# Antibody Fv variants against a DUF4926 domain-containing protein

The target was a DUF4926 domain-containing protein from Cyanobacteriota.

Target sequence: MDIGDLVRLRQPFSPEPNSERTYSYGIIAGIVWSEDASPPSSPAEIVLYLYDLDTQQIYVDSAGLQAIYAFRPDELELL

Starting Fv, with heavy (H:) and light (L:) chains each numbered sequentially: VH: QVQLQESGPGLVKPSETLSLTCTVSGFSISNKFYHWVRQAPGKGLEWLGVILYTGITNYNTPFTSRLTISVDTSKNQFSLKLSSVTAADTAVYYCARMDSLALHHWGQGTLVTVSS VL: EIVLTQSPDFQSVTPKEKVTITCRASQSVGFFLHWYQQKPDQSPKLLIKHISQSVSGIPSRFSGSGSGTDFTLTINSLEAEDAATYYCQQTMTVPQTFGQGTKLEIK

Modelled complex:
Amino acid sequence: MDIGDLVRLRQPFSPEPNSERTYSYGIIAGIVWSEDASPPSSPAEIVLYLYDLDTQQIYVDSAGLQAIYAFRPDELELL
Amino acid sequence: QVQLQESGPGLVKPSETLSLTCTVSGFSISNKFYHWVRQAPGKGLEWLGVILYTGITNYNTPFTSRLTISVDTSKNQFSLKLSSVTAADTAVYYCARMDSLALHHWGQGTLVTVSS
Amino acid sequence: EIVLTQSPDFQSVTPKEKVTITCRASQSVGFFLHWYQQKPDQSPKLLIKHISQSVSGIPSRFSGSGSGTDFTLTINSLEAEDAATYYCQQTMTVPQTFGQGTKLEIK
């Protein structure tokens, strides 16, 4: 699991409440590790860009930014 | 060790179809994005298109009417067809595999010359 | 389409000097900016991924920096073998695009 890897969201996610658009894929932008894990272990959160597999484009918000969203590992499926 | 190798005719006549195959070895073709990139002699790199292992494609805008990229998972291969070629399509053609949204693995390239 | 403009197009360089090559994107590309080296008659080789991430087997003299629309590839102590053409690439959106290339030659 590395930055730039494609993952699937177990449930479609909507970045904008007024939009019909949902995303089922993400690209790893960052990994947040738990501070209370003694050895290096599983991540606490995985930060994603939202990704449209069909158009192969990263979600860009109305301000022109590639917004990032945090998910727990159990919300994601590795491909 | 992932290895990619382009194959196909080195000479194609104008108005005919250029056809190339990229053979992927060392790993299964599954779950990756596969690209075609070309380079005319003395020129820069030009992205042609991508195919997902599922068969979903996206093509660079000038090629949408002439380009077909396909995948054959049983042979661990993906292919390029470019129809109605002219001298402007003379180039070295590269296949590449994307890892982490970067083109990490490249074939050696094959020169295709479009000439009568 | 996102246009990548490299600067300079060509540079004649002296061994052991520091060399910088710039890439400017017509709009933001996030982290999805990569650098490739291409030596004569060879395939391109990935040097730097995601702006600044190292790639296994690439000498540490190569580094990348930047953000948003302005990016830089740096060669800290140029070696003769670094004479090549360098390309930036964005992979944030389709169509994916390359810069026009920067050719480095040894003086």

All structures and outcomes described here were computed from predicted complexes and their interfaces, and none was measured.

## CDR-H3, CDR-H2 and the light-chain loops

Trial 1 combined H:Ser100His in CDR-H3 with L:Ser28Thr in CDR-L1. Neither serine had assignable contacts, because the starting design, which served as the first incumbent, could not be placed reliably on the target. The pair, compared with the incumbent, was predicted to reduce affinity for the target. The variant's placement was also uncertain, so no contacts could explain the decline. Both substitutions were dropped.

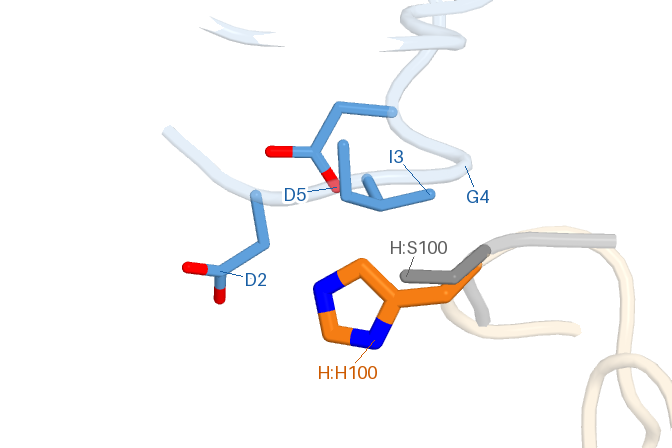
H:Ser100His is shown near target residues Asp2, Ile3, Gly4 and Asp5, with the old side chain in gray, the new one in orange and the target residues in blue. Each close-up shows one of several predicted models, with close polar atoms joined by dashes; a bond that most other predictions lack is treated as absent in the text.

Trial 2 made L:Thr93Gln in CDR-L3, where the threonine likewise had no defined partner. With this substitution, the complex was expected to be less stable. Glutamine offered a longer, more flexible polar side chain, but the Fv still had no dependable binding mode from which to infer a cause. The starting design remained the incumbent.

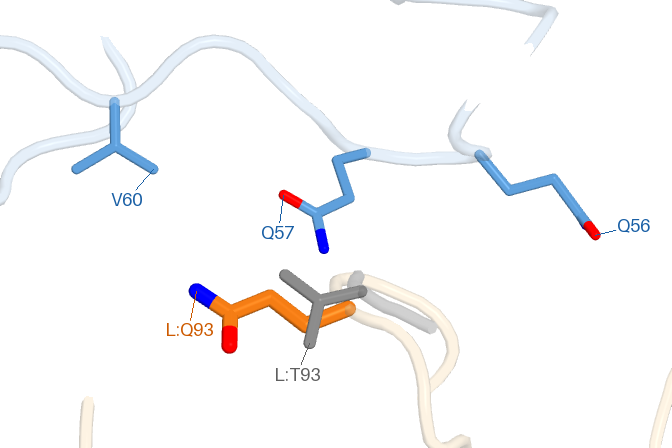
L:Thr93Gln is shown with target residues Gln56, Gln57 and Val60.

Trial 3 paired H:Leu52Trp in CDR-H2 with L:Val94Ala in CDR-L3, again replacing residues whose contacts were unknown. Predicted affinity for the target after these substitutions was greatly improved. The Fv now took up a well-defined position, with H:Trp52 against target Leu6 and Leu53. L:Ala94 lay against target Gln56, and their backbones were hydrogen bonded.

The broad indole plausibly covered the target's hydrophobic leucines better than the old side chain could, while the small alanine may have let CDR-L3 approach closely enough to pair with a target strand. Neither substitution was tried alone, so the credit could not be divided. Both were carried forward in the new incumbent.

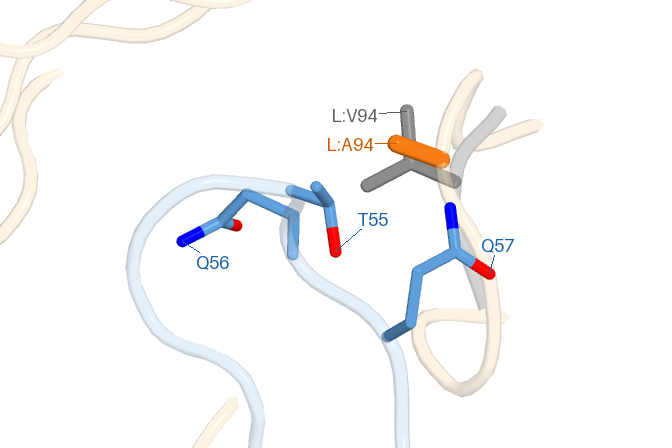
L:Val94Ala is shown with target residues Thr55, Gln56 and Gln57.

Trial 4 introduced H:Ile56Lys in CDR-H2, where the isoleucine had rested against target Asp54. When this substitution was modeled, it appeared to impair binding severely. The lysine kept the contact and added a salt bridge to Asp54, so the contacts alone did not explain the loss. One possibility was that a charge pair on a target loop repaid too little of the cost of desolvating and ordering a long side chain. H:Ile56 was retained.

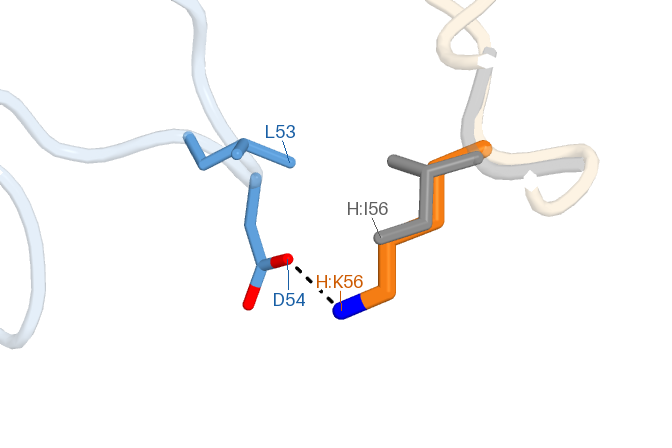
H:Ile56Lys is shown with target residues Leu53 and Asp54.

## CDR-H3 and the phenylalanines of CDR-H1 and CDR-L1

Trial 5 tested H:Ser100Val. In the incumbent, this serine sat against target Gly4 and hydrogen bonded to target Asp5. Relative to that design, computed binding deteriorated sharply, and the Fv could no longer be positioned with any certainty. Valine removed the hydroxyl and put a branched, nonpolar group where the serine had met an acidic residue. Either the lost hydrogen bond or the added bulk could have been responsible, and the serine stayed.

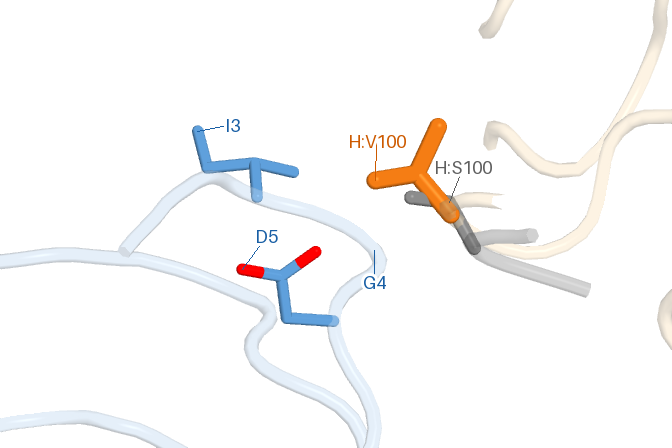
H:Ser100Val is shown with target residues Ile3, Gly4 and Asp5.

Trial 6 made H:Phe33Tyr in CDR-H1, at a ring that touched target Tyr51, Leu53 and Gln56. The predicted effect was that binding became much weaker. Tyrosine kept those partners and hydrogen bonded to the backbone of Leu53. Elsewhere, L:Phe31 reached target Ala29, and L:Lys49 formed a salt bridge with target Asp2.

Against these gains, H:Ser100 lost contact with target Gly4, H:Leu101 left target Tyr51, and the backbone hydrogen bond between L:Met92 and target Ile58 disappeared. Changes across both chains suggested that accommodating the hydroxyl had shifted the Fv into a poorer overall fit. H:Phe33 was kept.

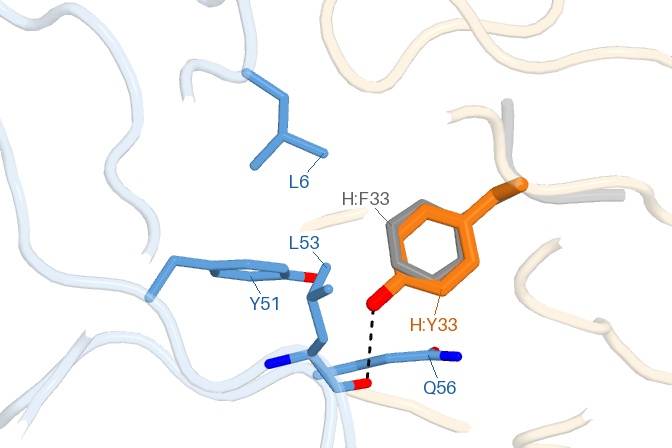
H:Phe33Tyr is shown with target residues Leu6, Tyr51, Leu53 and Gln56.

Trial 7 combined H:Ser100Gln with L:Phe32Met. The serine had engaged target Gly4 and Asp5, and the phenylalanine had covered target Ile27, Tyr49 and Ile58. Compared with the incumbent, the pair was predicted to reduce affinity greatly. Glutamine preserved the serine's contacts, but methionine no longer reached Ile27.

Although L:Phe31 gained target Gly4 and Ala29, H:Leu101 lost target Tyr51, L:Thr93 lost target Gln57, and L:Met92 gave up its backbone bond to target Ile58. The longer glutamine may have displaced CDR-H3, or methionine may have filled the hydrophobic patch less well than a flat ring. The trial could not separate these explanations, and neither substitution was kept.

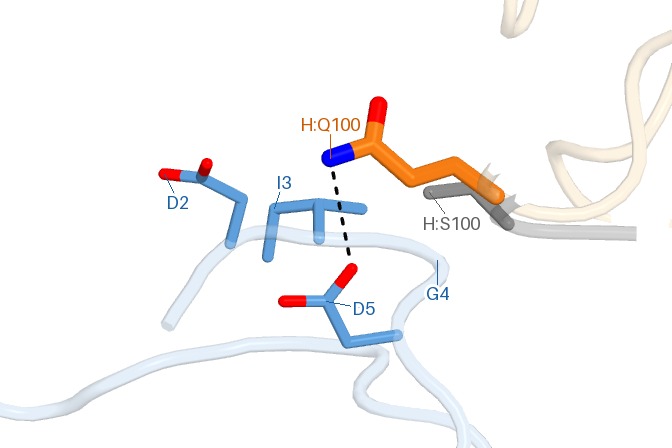
H:Ser100Gln is shown with target residues Asp2, Ile3, Gly4 and Asp5.

Trial 8 joined H:Phe33Ala to H:Ser100Arg, replacing the ring that met target Tyr51, Leu53 and Gln56 and the serine beside target Gly4 and Asp5. Once the binder acquired both, the complex was expected to be far less stable. No reliable binding mode emerged. Alanine probably left a gap where the ring had been, and arginine may have been too large for its site despite the nearby negative charge. The incumbent was unchanged.

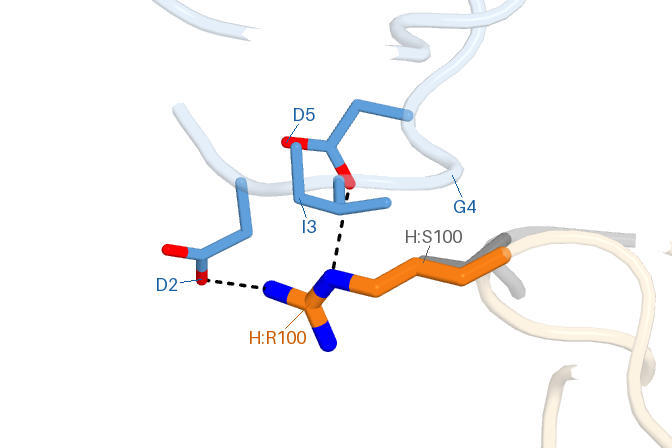
H:Ser100Arg is shown with target residues Asp2, Ile3, Gly4 and Asp5.

## The loops facing target Asp54 to Gln66

Trial 9 made L:Gly30Leu and L:Ala94Tyr. The glycine had only grazed target Gln66, whereas the alanine lay against target Gln56 and bonded to its backbone. Modeled affinity after the two substitutions was reduced. L:Leu30 contacted target Tyr49 and Gln66, and L:Phe31 gained target Ala29, but L:Tyr94 touched Gln56 without the backbone bond.

In the heavy chain, H:Val50 lost target Gln56, H:Ser100 lost target Gly4, and H:Asn58 no longer bonded to the backbone of target Thr55. The pattern fitted the idea that backbone pairing needed a small residue at L:94, although the leucine could also have contributed. Both substitutions were set aside.

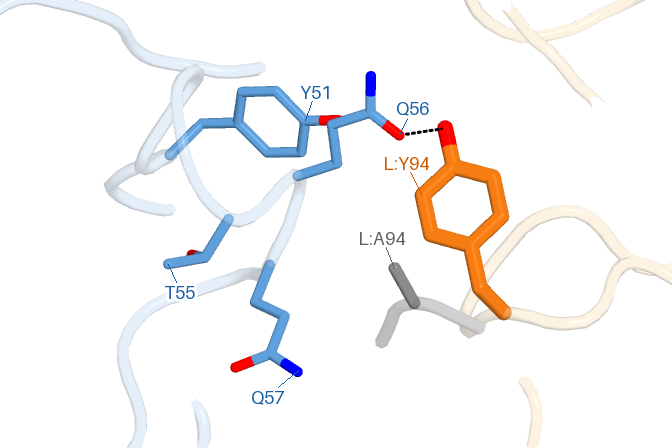
L:Ala94Tyr is shown with target residues Tyr51, Thr55, Gln56 and Gln57.

Trial 10 combined H:Ile56Asn with L:Met92Tyr. The isoleucine had touched target Asp54, while the methionine lay along target Ile58 and Gln66 and shared a backbone hydrogen bond with Ile58. As modeled, the pair appeared to impair binding severely. The position of the Fv became uncertain, leaving no new contacts to interpret. A rigid ring may have fitted poorly where flexible methionine had lain, or asparagine may have given up useful packing in CDR-H2. Neither was carried forward.

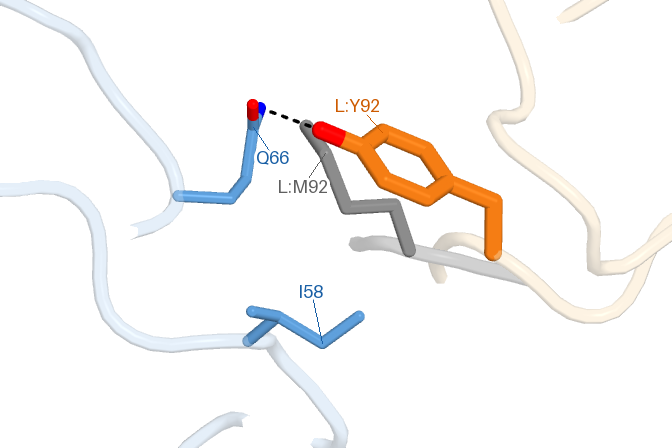
L:Met92Tyr is shown with target residues Ile58 and Gln66.

Trial 11 tested H:Asn58Gln in CDR-H2, where the asparagine hydrogen bonded to the backbone of target Thr55. Relative to the incumbent, predicted binding deteriorated markedly. Glutamine bonded instead to the backbone of target Asp54 and leaned on Thr55 and Gln56, while H:Phe33 gained target Leu6 and H:Ile56 gained target Leu53. These added contacts did not account for the result, though the extra methylene may have been awkward to accommodate at such short range. H:Asn58 stayed.

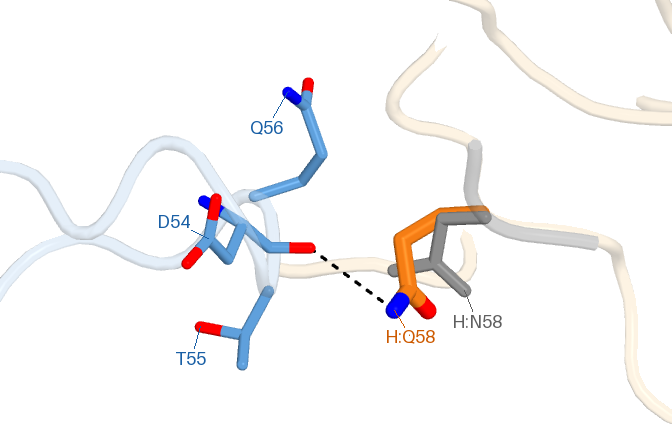
H:Asn58Gln is shown with target residues Asp54, Thr55 and Gln56.

Trial 12 made L:Thr93Asn, replacing a threonine that rested on target Gln57. The expected effect was that binding became stronger. Asparagine kept that contact and added hydrogen bonds to Gln57 and to the backbone of target Ile58. Its short amide seemed to have the reach needed to reinforce the pairing of CDR-L3 with this strand. The longer glutamine had fared poorly here in trial 2, albeit in the starting design, which suggested that an amide alone was not enough. L:Thr93Asn joined the incumbent.

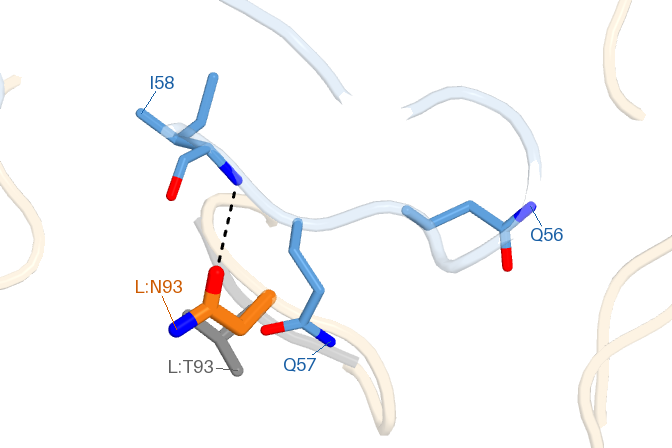
L:Thr93Asn is shown with target residues Gln56, Gln57 and Ile58.

## The surface around target Ile27, Tyr49 and Tyr51

Trial 13 introduced L:Phe31Tyr in CDR-L1, where the ring contacted target Ile3 and Tyr49. This substitution, compared with the incumbent, was predicted to reduce affinity substantially. Tyrosine retained both partners and hydrogen bonded to the backbones of target Gly4 and Ile28, so the contacts offered no evident cause. Burying the hydroxyl may have cost more in desolvation or strain than its bonds returned. The phenylalanine was retained.

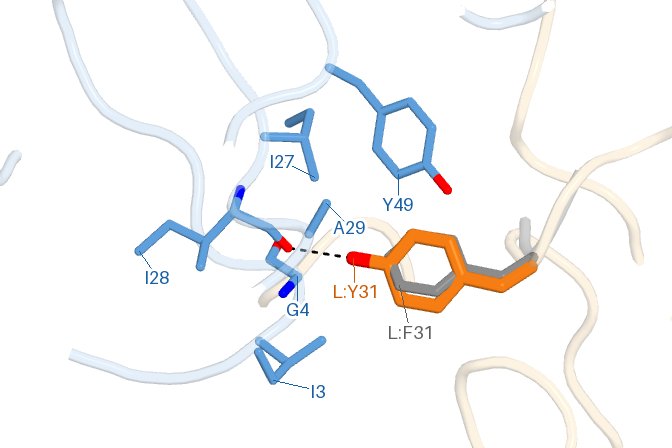
L:Phe31Tyr is shown with target residues Ile3, Gly4, Ile27, Ile28, Ala29 and Tyr49.

Trial 14 paired L:Gly30His with L:Phe31Val. The glycine had made only glancing contact with target Gln66, and the phenylalanine had lain against target Ile3 and Tyr49. With both substitutions, the complex was expected to be much less stable. Histidine touched and hydrogen bonded to Tyr49 and Gln66, but valine scarcely reached Ile3 and missed Tyr49.

Hydrogen bonds from H:Asn58 to target Gln56 and from L:Ser28 to target Gln66 were also lost, as was the contact of H:Leu101 with target Tyr51. Removal of the ring was a plausible cause, although replacing glycine could also have reshaped the loop. The incumbent stood.

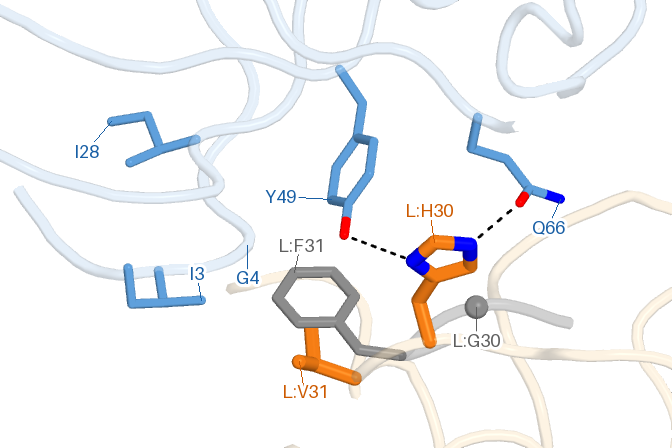
L:Gly30His and L:Phe31Val are shown with target residues Ile3, Gly4, Ile28, Tyr49 and Gln66.

Trial 15 made H:Leu101Met in CDR-H3, where the leucine touched target Ile27 and Tyr51. Computed affinity for the target after this substitution was improved. Methionine kept the same partners, while the backbone of L:Ser28 gained a hydrogen bond to target Gln66 and L:Phe31 reached target Ala29. H:Asn58 lost its hydrogen bond to target Gln56, and L:His50 lost contact with target Gly4.

This exchange of contacts did not settle the cause, but the unbranched methionine may have conformed better to the hydrophobic surface. The substitution was carried forward.

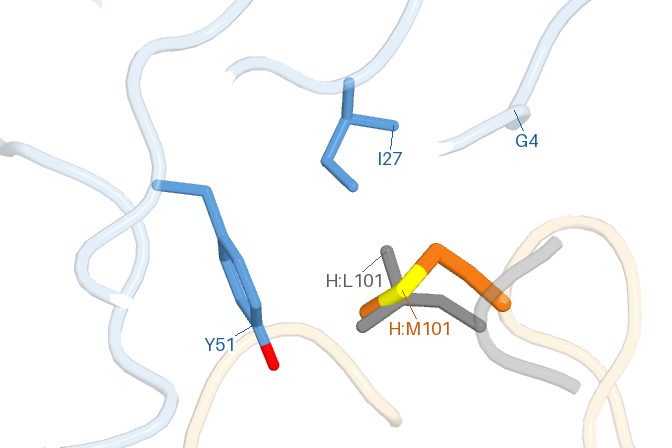
H:Leu101Met is shown with target residues Gly4, Ile27 and Tyr51.

## The whole interface

The best design overall carried H:Leu52Trp, H:Leu101Met, L:Thr93Asn and L:Val94Ala. It was predicted to bind far better than the starting Fv, and its interface was modeled with confidence.

Final sequence: VH: QVQLQESGPGLVKPSETLSLTCTVSGFSISNKFYHWVRQAPGKGLEWLGVIWYTGITNYNTPFTSRLTISVDTSKNQFSLKLSSVTAADTAVYYCARMDSMALHHWGQGTLVTVSS VL: EIVLTQSPDFQSVTPKEKVTITCRASQSVGFFLHWYQQKPDQSPKLLIKHISQSVSGIPSRFSGSGSGTDFTLTINSLEAEDAATYYCQQTMNAPQTFGQGTKLEIK

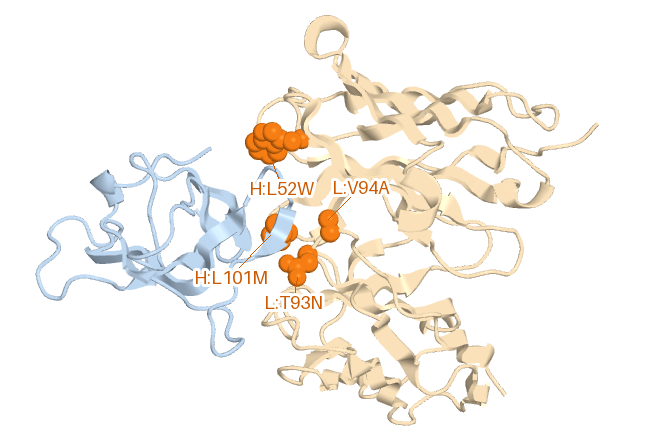
The whole final complex is shown with the target in pale blue, the binder in pale orange and the side chains that differ from the start as orange spheres.

The predictions favored aromatic and flexible nonpolar side chains over the target's hydrophobic surface. In the heavy chain, these were H:Trp52 on target Leu6 and Leu53, H:Phe33 on target Tyr51 and Leu53, and H:Met101 on target Ile27 and Tyr51. L:Phe31 and L:Phe32 extended the coverage across target Ile3, Ile27, Ala29, Tyr49 and Ile58.

Along the target strand from Gln56 to Ile58, the models favored backbone pairing through L:Met92 and a small L:Ala94, with the short amide of L:Asn93 between them. They also preferred short polar residues at H:Ser100, facing target Asp5, and at H:Asn58, beside the backbone of the target's Asp54 loop.

The substitutions to avoid on these predictions were tyrosine at H:33 or L:31, lysine in place of H:Ile56, glutamine at H:58 and valine at H:100. Other large residues at H:100, added bulk at L:30, L:92 or L:94, and removal of the interface phenylalanines were also disfavored, though only in paired trials. An added hydrogen bond or salt bridge often accompanied weaker predicted binding, so the fit of a side chain appeared to matter more than the extra polar contacts it could make.